A minibinder against an R3H domain-containing protein

The surface this binder covers is built mostly from helices, with nonpolar side chains across its middle and charged residues and loops around its rim. It belongs to an R3H domain-containing protein from Armatimonadota, and our sequence may be just one domain of it. The structures here are modeled, so every effect on binding is a prediction and none is a measurement.

The target sequence is: MVNTNNDIEAVKEKTRQFAEDLAASAAPDLDLSARMTVEEPEGITIAFEGADAPYMVGRNGQILDAIGFIAGQIINRRGNARLRILFDADNYRQKREETLTKLATELGEQVLATGQEAVLDPLSPMERRIIHNIIAEMPGLQTYSEGMEPDRYIIISPA

The starting binder, with 65 residues and three helices, is: MKEITKEEKEIYEELKEKFKKLFEKNHGEITEEDEKFIDNTFDILLNNSYVKYKIKALLFLFKKA

Predicted starting complex, target first:
Amino acid sequence: MVNTNNDIEAVKEKTRQFAEDLAASAAPDLDLSARMTVEEPEGITIAFEGADAPYMVGRNGQILDAIGFIAGQIINRRGNARLRILFDADNYRQKREETLTKLATELGEQVLATGQEAVLDPLSPMERRIIHNIIAEMPGLQTYSEGMEPDRYIIISPA
Amino acid sequence: MKEITKEEKEIYEELKEKFKKLFEKNHGEITEEDEKFIDNTFDILLNNSYVKYKIKALLFLFKKA
């Protein structure tokens, strides 16, 4: 159990330091460091920074996702509260969100114009939430998800 | 599904040990049950084809070190 605000703040800093140590071990010759960039009561985003930060992204953010998944499982093992841990590098999360926002807007407009639903390739739960939030602001549209992880995808349809 | 190489397995074990240290820093003494949990978490990643690409990306990064 993560017991107090001071305990959870200590866990956040230990996680940031772990990310720094991981970067130093994985790529000792690279210009790479870690900084906490988003902090919420029960969540953090830790960004790898430096000229070589793009190497930490991997294809479609797969390195970031893998590090975050493992760290989250380990840190939350004994706790009653869940600390949400996201890793970022090279501003990848914002760049991905911008790409998905443009895609959702374009597909939403196409659905409104044609009356035909659009089916997207499988996306992560976070990415599907981004699509849903954009479409929710567009009158006349709805979204729903089908399939099972990791093949679960989102559909944009007329409301 | 392609098996990992001996070199990749060595790096994978090194990575696992670093995550065990994270566990100790956050929860204190690591128990036998906790160690099995960590081992199983990494085994699931290695045996799941979707997730396996994620761990291979980490191994690639560690090979550059």

Each design mutates the working design, the best so far, and is compared with it. Mutations are always in the binder.

We begin with K18D and A57M. K18, in the first helix, hydrogen-bonds to target S25, while A57, in the third, rests against target I63. Predicted binding is reduced, so we keep the starting binder. The model cannot place the variant reliably. A shorter, acidic side chain may miss the serine, or methionine may crowd the isoleucine, but we cannot separate the two.

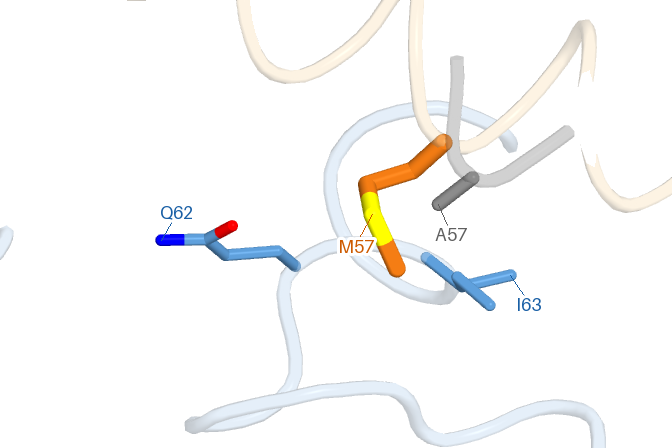
A57M near target Q62 and I63, with the old side chain in gray, the new one in orange and target residues in blue. Throughout, dashed lines are the polar contacts of just the one model drawn; the description keeps to bonds found in a majority of the models.

Now take K25L. This first-helix lysine forms a salt bridge with target D21 and a backbone hydrogen bond to target K14. The predicted effect is positive, and this becomes the working design. Leucine gives up the bridge but keeps the hydrogen bond. Elsewhere, binder L22 reaches target I74, binder A57 meets target Q62, and binder K54 pairs with target D65. Perhaps the whole binder settles better, outweighing the lost charge pair.

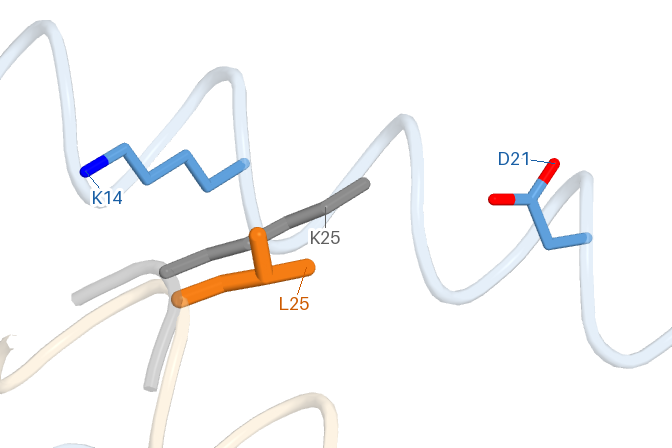
K25L with target K14 and D21.

F37I changes a second-helix ring that lies against target Q73 and R77. The design scores below the working design and is dropped. Its placement is uncertain, but a plausible reading is that branched isoleucine cannot replace the flat face that phenylalanine offers these long side chains.

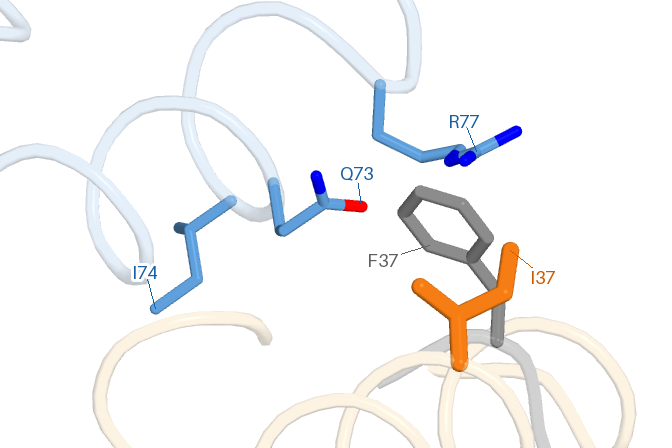
F37I with target Q73, I74 and R77.

Next we pair L25F with A57R. L25 holds the backbone hydrogen bond to target K14, and A57 sits against target Q62 and I63. Predicted binding is sharply reduced, and neither is kept. No dependable complex emerges. Both designs that enlarge A57 fare poorly, suggesting limited room, although each carries another mutation.

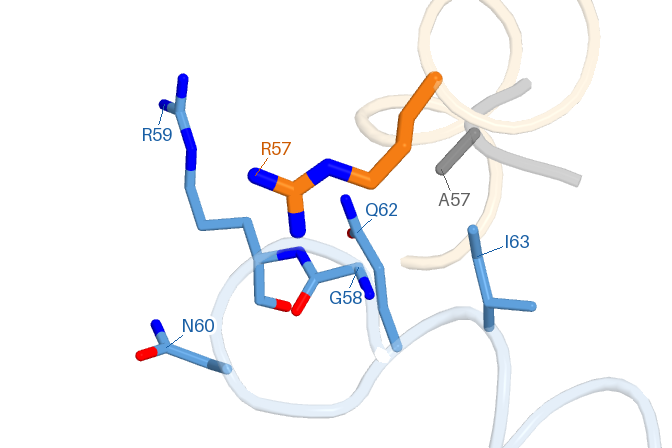
A57R laid onto the earlier design's pose, near target R59, N60, Q62 and I63.

N26I replaces a polar first-helix residue that touches target K14. This design outperforms the working design in silico and takes its place. Isoleucine still touches K14 and adds target V11 and I75, taking up the I75 contact as binder L22 loses it. Binder E29 also gains a salt bridge to target R78. A nonpolar side chain probably suits this greasy corner better than an amide.

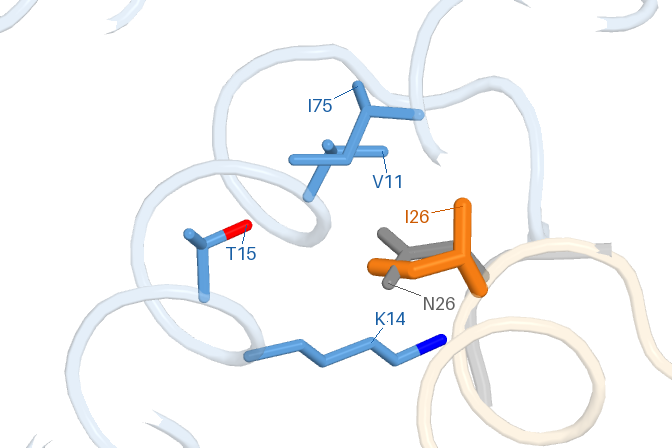
N26I with target V11, K14, T15 and I75.

Consider F23Q with L58N. F23, in the first helix, lies against target I74, R77 and R78, and L58, in the third, against target I67. The pair is expected to hurt, and we leave it behind. Glutamine only grazes the ring's old partners. Asparagine trades I67 for target I63 and a hydrogen bond to the backbone of target Y55. That bond probably cannot repay the lost nonpolar packing.

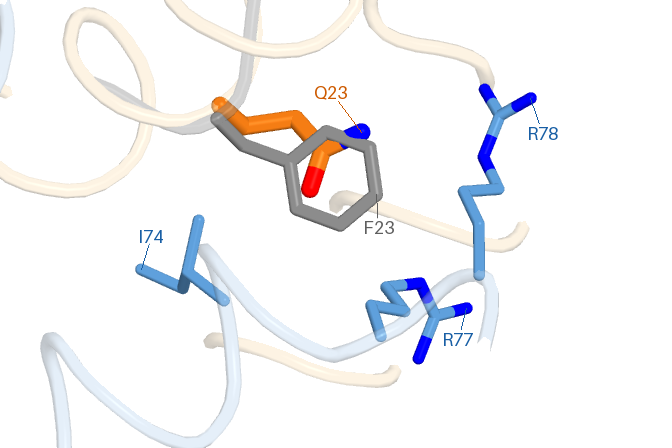
F23Q with target I74, R77 and R78.

H27Y arrives together with A65N. H27, at the end of the first helix, hydrogen-bonds to the backbone of target I74 and leans on target R78. A65, the binder's terminal residue, has no lasting contact. Predicted binding is improved, and both go forward. Tyrosine hydrogen-bonds to the backbone of target I74, I75, R77 and R78 and lies against both arginines, while N65 stays free. The longer ring and its hydroxyl seem suited to the exposed backbone where the target helix ends, though the gain belongs to the pair.

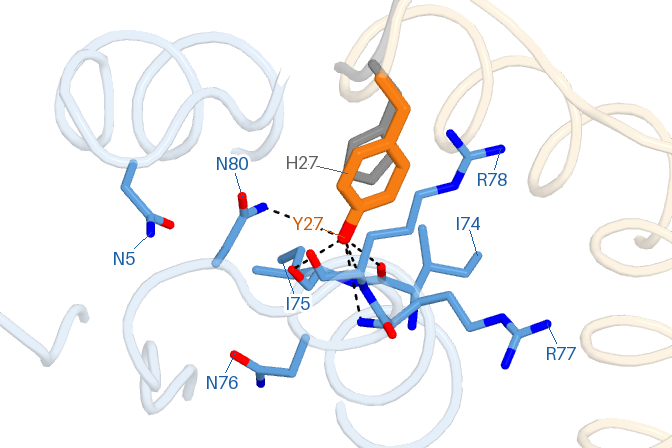
H27Y with target I74, I75, N76, R77 and R78.

T41I alters a second-helix threonine that touches target F69, I70 and Q73. Predicted binding is essentially unchanged, so threonine stays. Isoleucine meets the same partners, suggesting that either branched shape will do and that extra hydrophobicity buys little here.

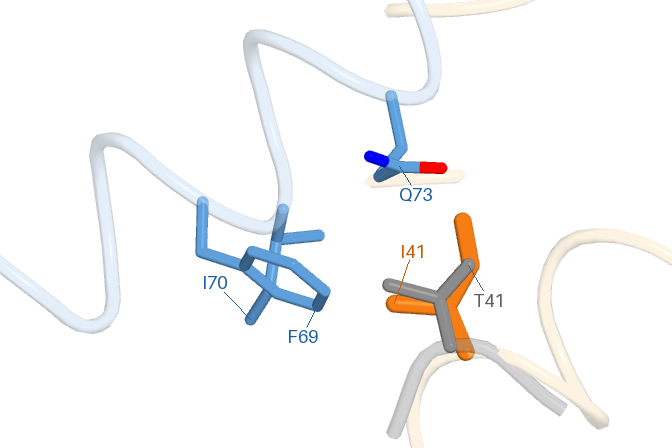
T41I with target F69, I70 and Q73.

L61F and F62L swap neighbors in the third helix. L61 touches target A26, M56 and I63, and F62 covers target L22, S25 and A26. The predicted effect is negative, and the original order stands. F61 picks up target L30 and Y55 but loses I63, while L62 retains only A26. The composition is the same, so it likely matters where the ring sits.

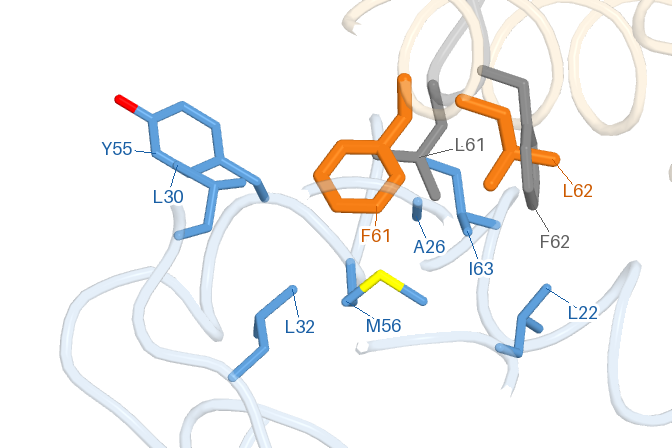
L61F and F62L with target L22, A26, L30, Y55, M56 and I63.

Now we combine I30E and L58M. I30 is a loop residue without a persistent target contact, and L58 sits against target A66 and I67. The design underperforms in silico and is set aside. E30 stays off the target and methionine keeps leucine's partners, so the local contacts offer no explanation. The loop may be disturbed, since nearby binder E29 loses its bridge to target R78 and Y27 its bond to target I74.

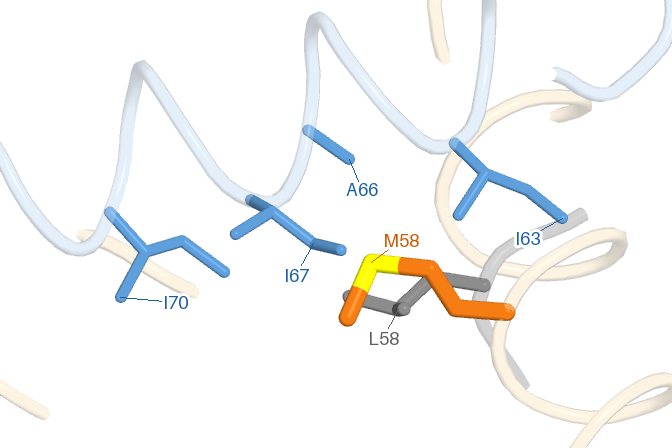
L58M with target I63, A66, I67 and I70.

F42W enlarges a second-helix ring that rests on target I70. It scores far below the working design, so phenylalanine remains. Tryptophan still touches I70, but binder K54 loses its bridge to target D65, and binder A57 leaves target Q62. The extra bulk may push the third helix out of position.

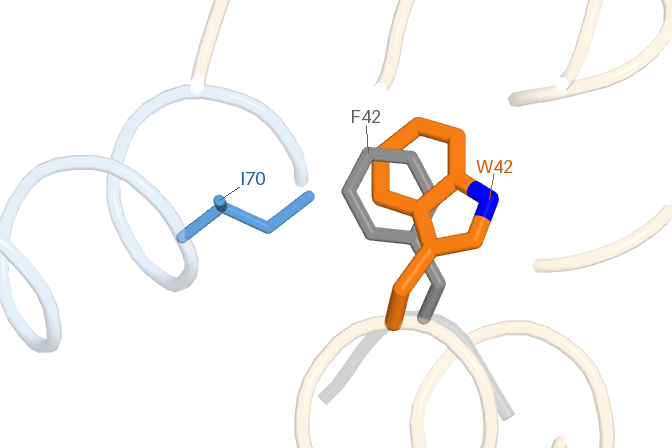
F42W with target I70.

Take T31D and L45E. T31, in a loop, just brushes target R78, while L45, in the second helix, covers target F69 and I70. Predicted binding is reduced, and we discard both. Aspartate comes no closer to pairing with the arginine, and glutamate has no stable target contact. A charge facing that nonpolar patch is the likelier problem, though it is not tested alone.

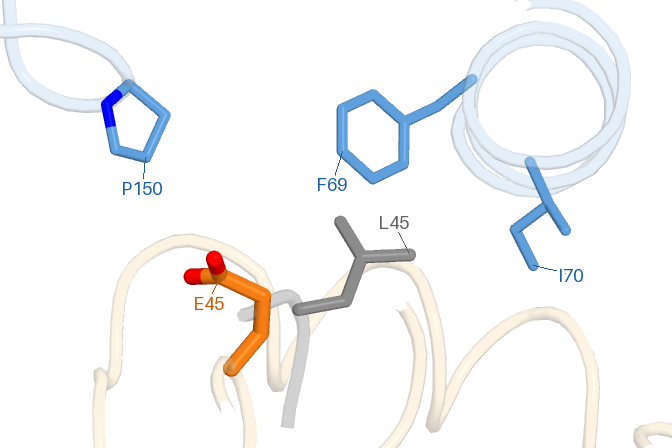
L45E with target F69, I70 and P150.

K52R and Y53H both lie in the third helix. K52 has no regular partner on the target, and Y53 touches target Q62. Together they are expected to help, and both join the working design. R52 remains unengaged and histidine still touches Q62, so the contacts do not tell us why, or which mutation matters.

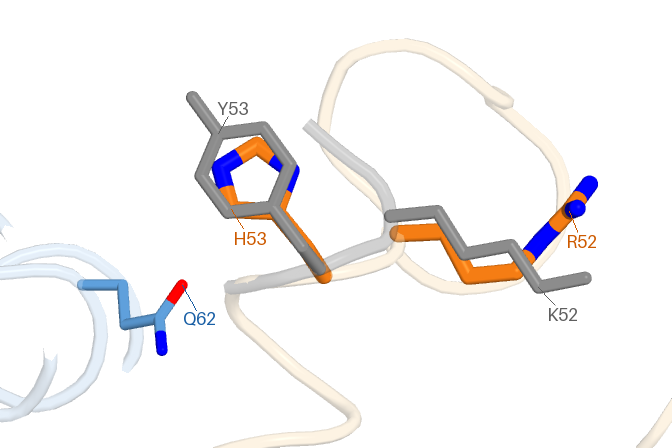
Y53H and K52R with target Q62.

Y27E is next, paired with F42W. Y27 bonds to the target backbone at I74, I75, R77 and R78, and F42 rests on target I70. The predicted effect is strongly negative, and the working design stands. The model finds no convincing arrangement. Since F42W already fares badly alone, we learn little about the glutamate.

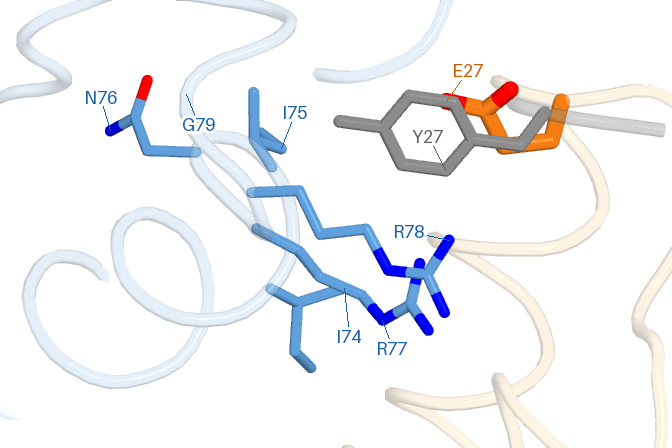
Y27E with target I74, I75, R77 and R78.

K54I replaces the third-helix lysine that lies along target Q62 and forms a salt bridge with target D65. This is expected to hurt, so we retain lysine. Isoleucine keeps only Q62, and binder A57 loses its own contact with that residue. The missing charge pair is a likely cause.

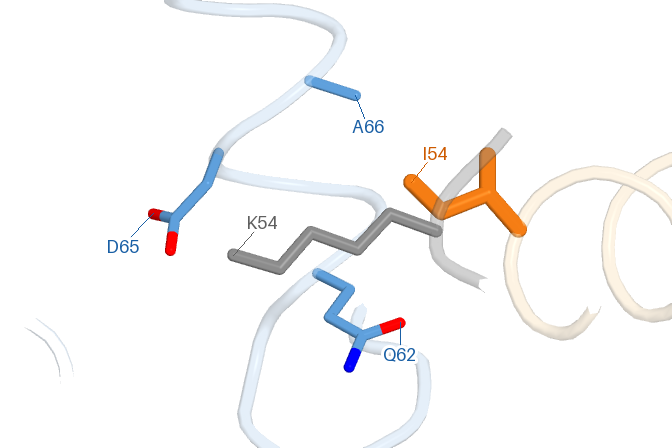
K54I with target Q62, D65 and A66.

Now Y27E is combined with F37N. Both original rings lie against target R77, with Y27 also holding the neighboring backbone and F37 touching target Q73. Predicted binding is greatly reduced, and neither is adopted. No trustworthy placement is found. Glutamate might seem a natural partner for arginines, but the charge apparently cannot make up for removing both rings.

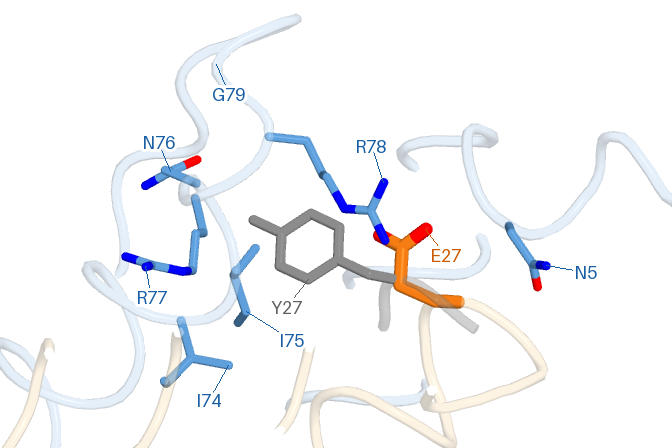
Y27E with target I74, I75, N76, R77 and R78.

K54V returns to the lysine that touches target Q62 and pairs with target D65. The design scores below the working design and goes no further. Valine touches Q62 and target I63 but loses D65, and binder H53 and A57 both part from Q62. As with isoleucine, nonpolar contact appears to be a poor substitute for a long, charged side chain.

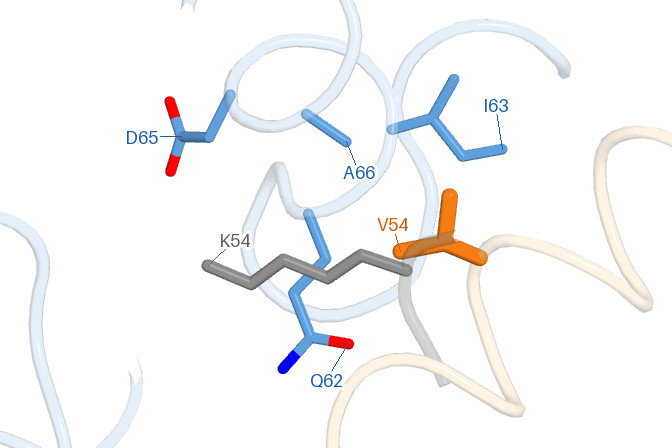
K54V with target Q62, I63, D65 and A66.

F62T changes the ring that spans target L22, S25 and A26. It underperforms by a wide margin in silico, and F62 stays. Threonine touches target A26 and A27 and hydrogen-bonds to the A26 backbone, but the binder shifts, pulling its K54 away from target Q62 and D65. Together with the leucine variant, this suggests that the ring's reach to target L22 helps seat the third helix.

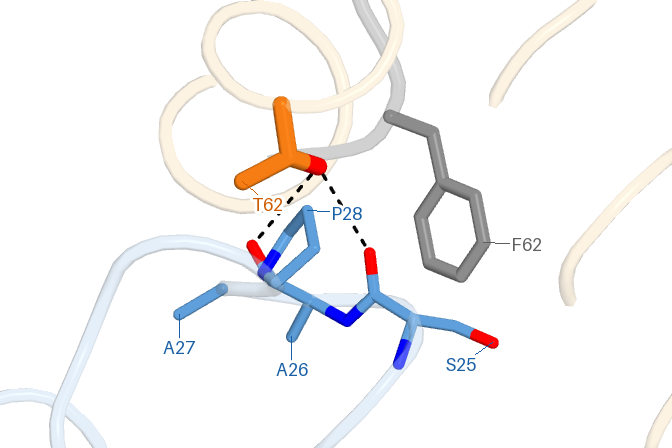
F62T near target S25, A26, A27 and P28, with the old binder laid onto the new pose.

Y27R replaces the tyrosine that lies against target R77 and R78 and bonds to the backbone around them. The predicted effect is large and negative, so tyrosine is kept. Arginine retains only the bond to target I75, and binder E29 loses its bridge to R78. Charge repulsion may contribute, but the glutamate designs also fare poorly, so loss of the ring and its hydroxyl is the explanation that fits them all.

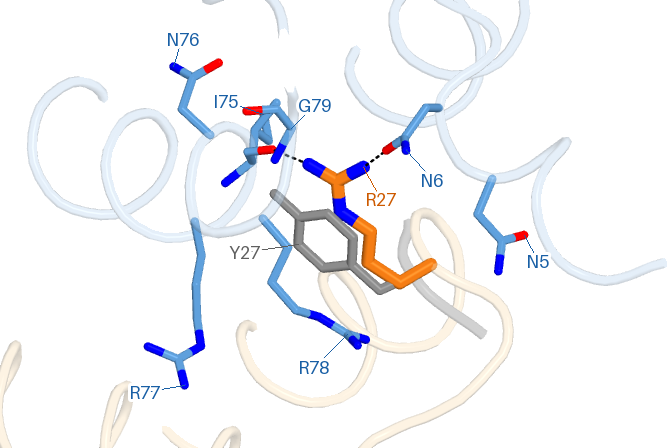
Y27R with target I75, N76, R77 and R78.

The best design overall carries K25L, N26I, H27Y, K52R, Y53H and A65N. Its predicted binding is much improved over the start, and its interface is modeled with confidence.

Its sequence is: MKEITKEEKEIYEELKEKFKKLFELIYGEITEEDEKFIDNTFDILLNNSYVRHKIKALLFLFKKN

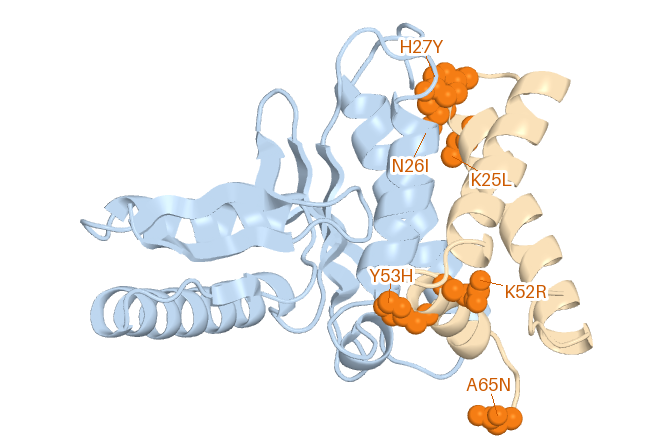
The whole final complex, with the target in pale blue, the binder in pale orange and the side chains that differ from the start as orange spheres.

So what does this target want? The predictions favor nonpolar cover across the middle: binder F42 and L45 over target I70, L58 against target A66 and I67, and F62 reaching target L22. Binder F19 and L22 also cover target F18 and I74, though neither is varied here. Near target K14, the models prefer leucine at binder position 25 and isoleucine at 26, while position 41 accepts threonine or isoleucine.

Around target R77 and R78, the predictions favor rings at binder positions 23, 27 and 37, especially a tyrosine at 27 that bonds to the backbone, with binder E29 and D34 supplying salt bridges. Across the interface, they favor lysine at 54 to meet target D65. They argue against tryptophan at 42, a smaller residue at 62 and a charge at 27. More tentatively, since the evidence comes from paired mutations, they discourage bulk at 57 and polar side chains at 23, 45 and 58.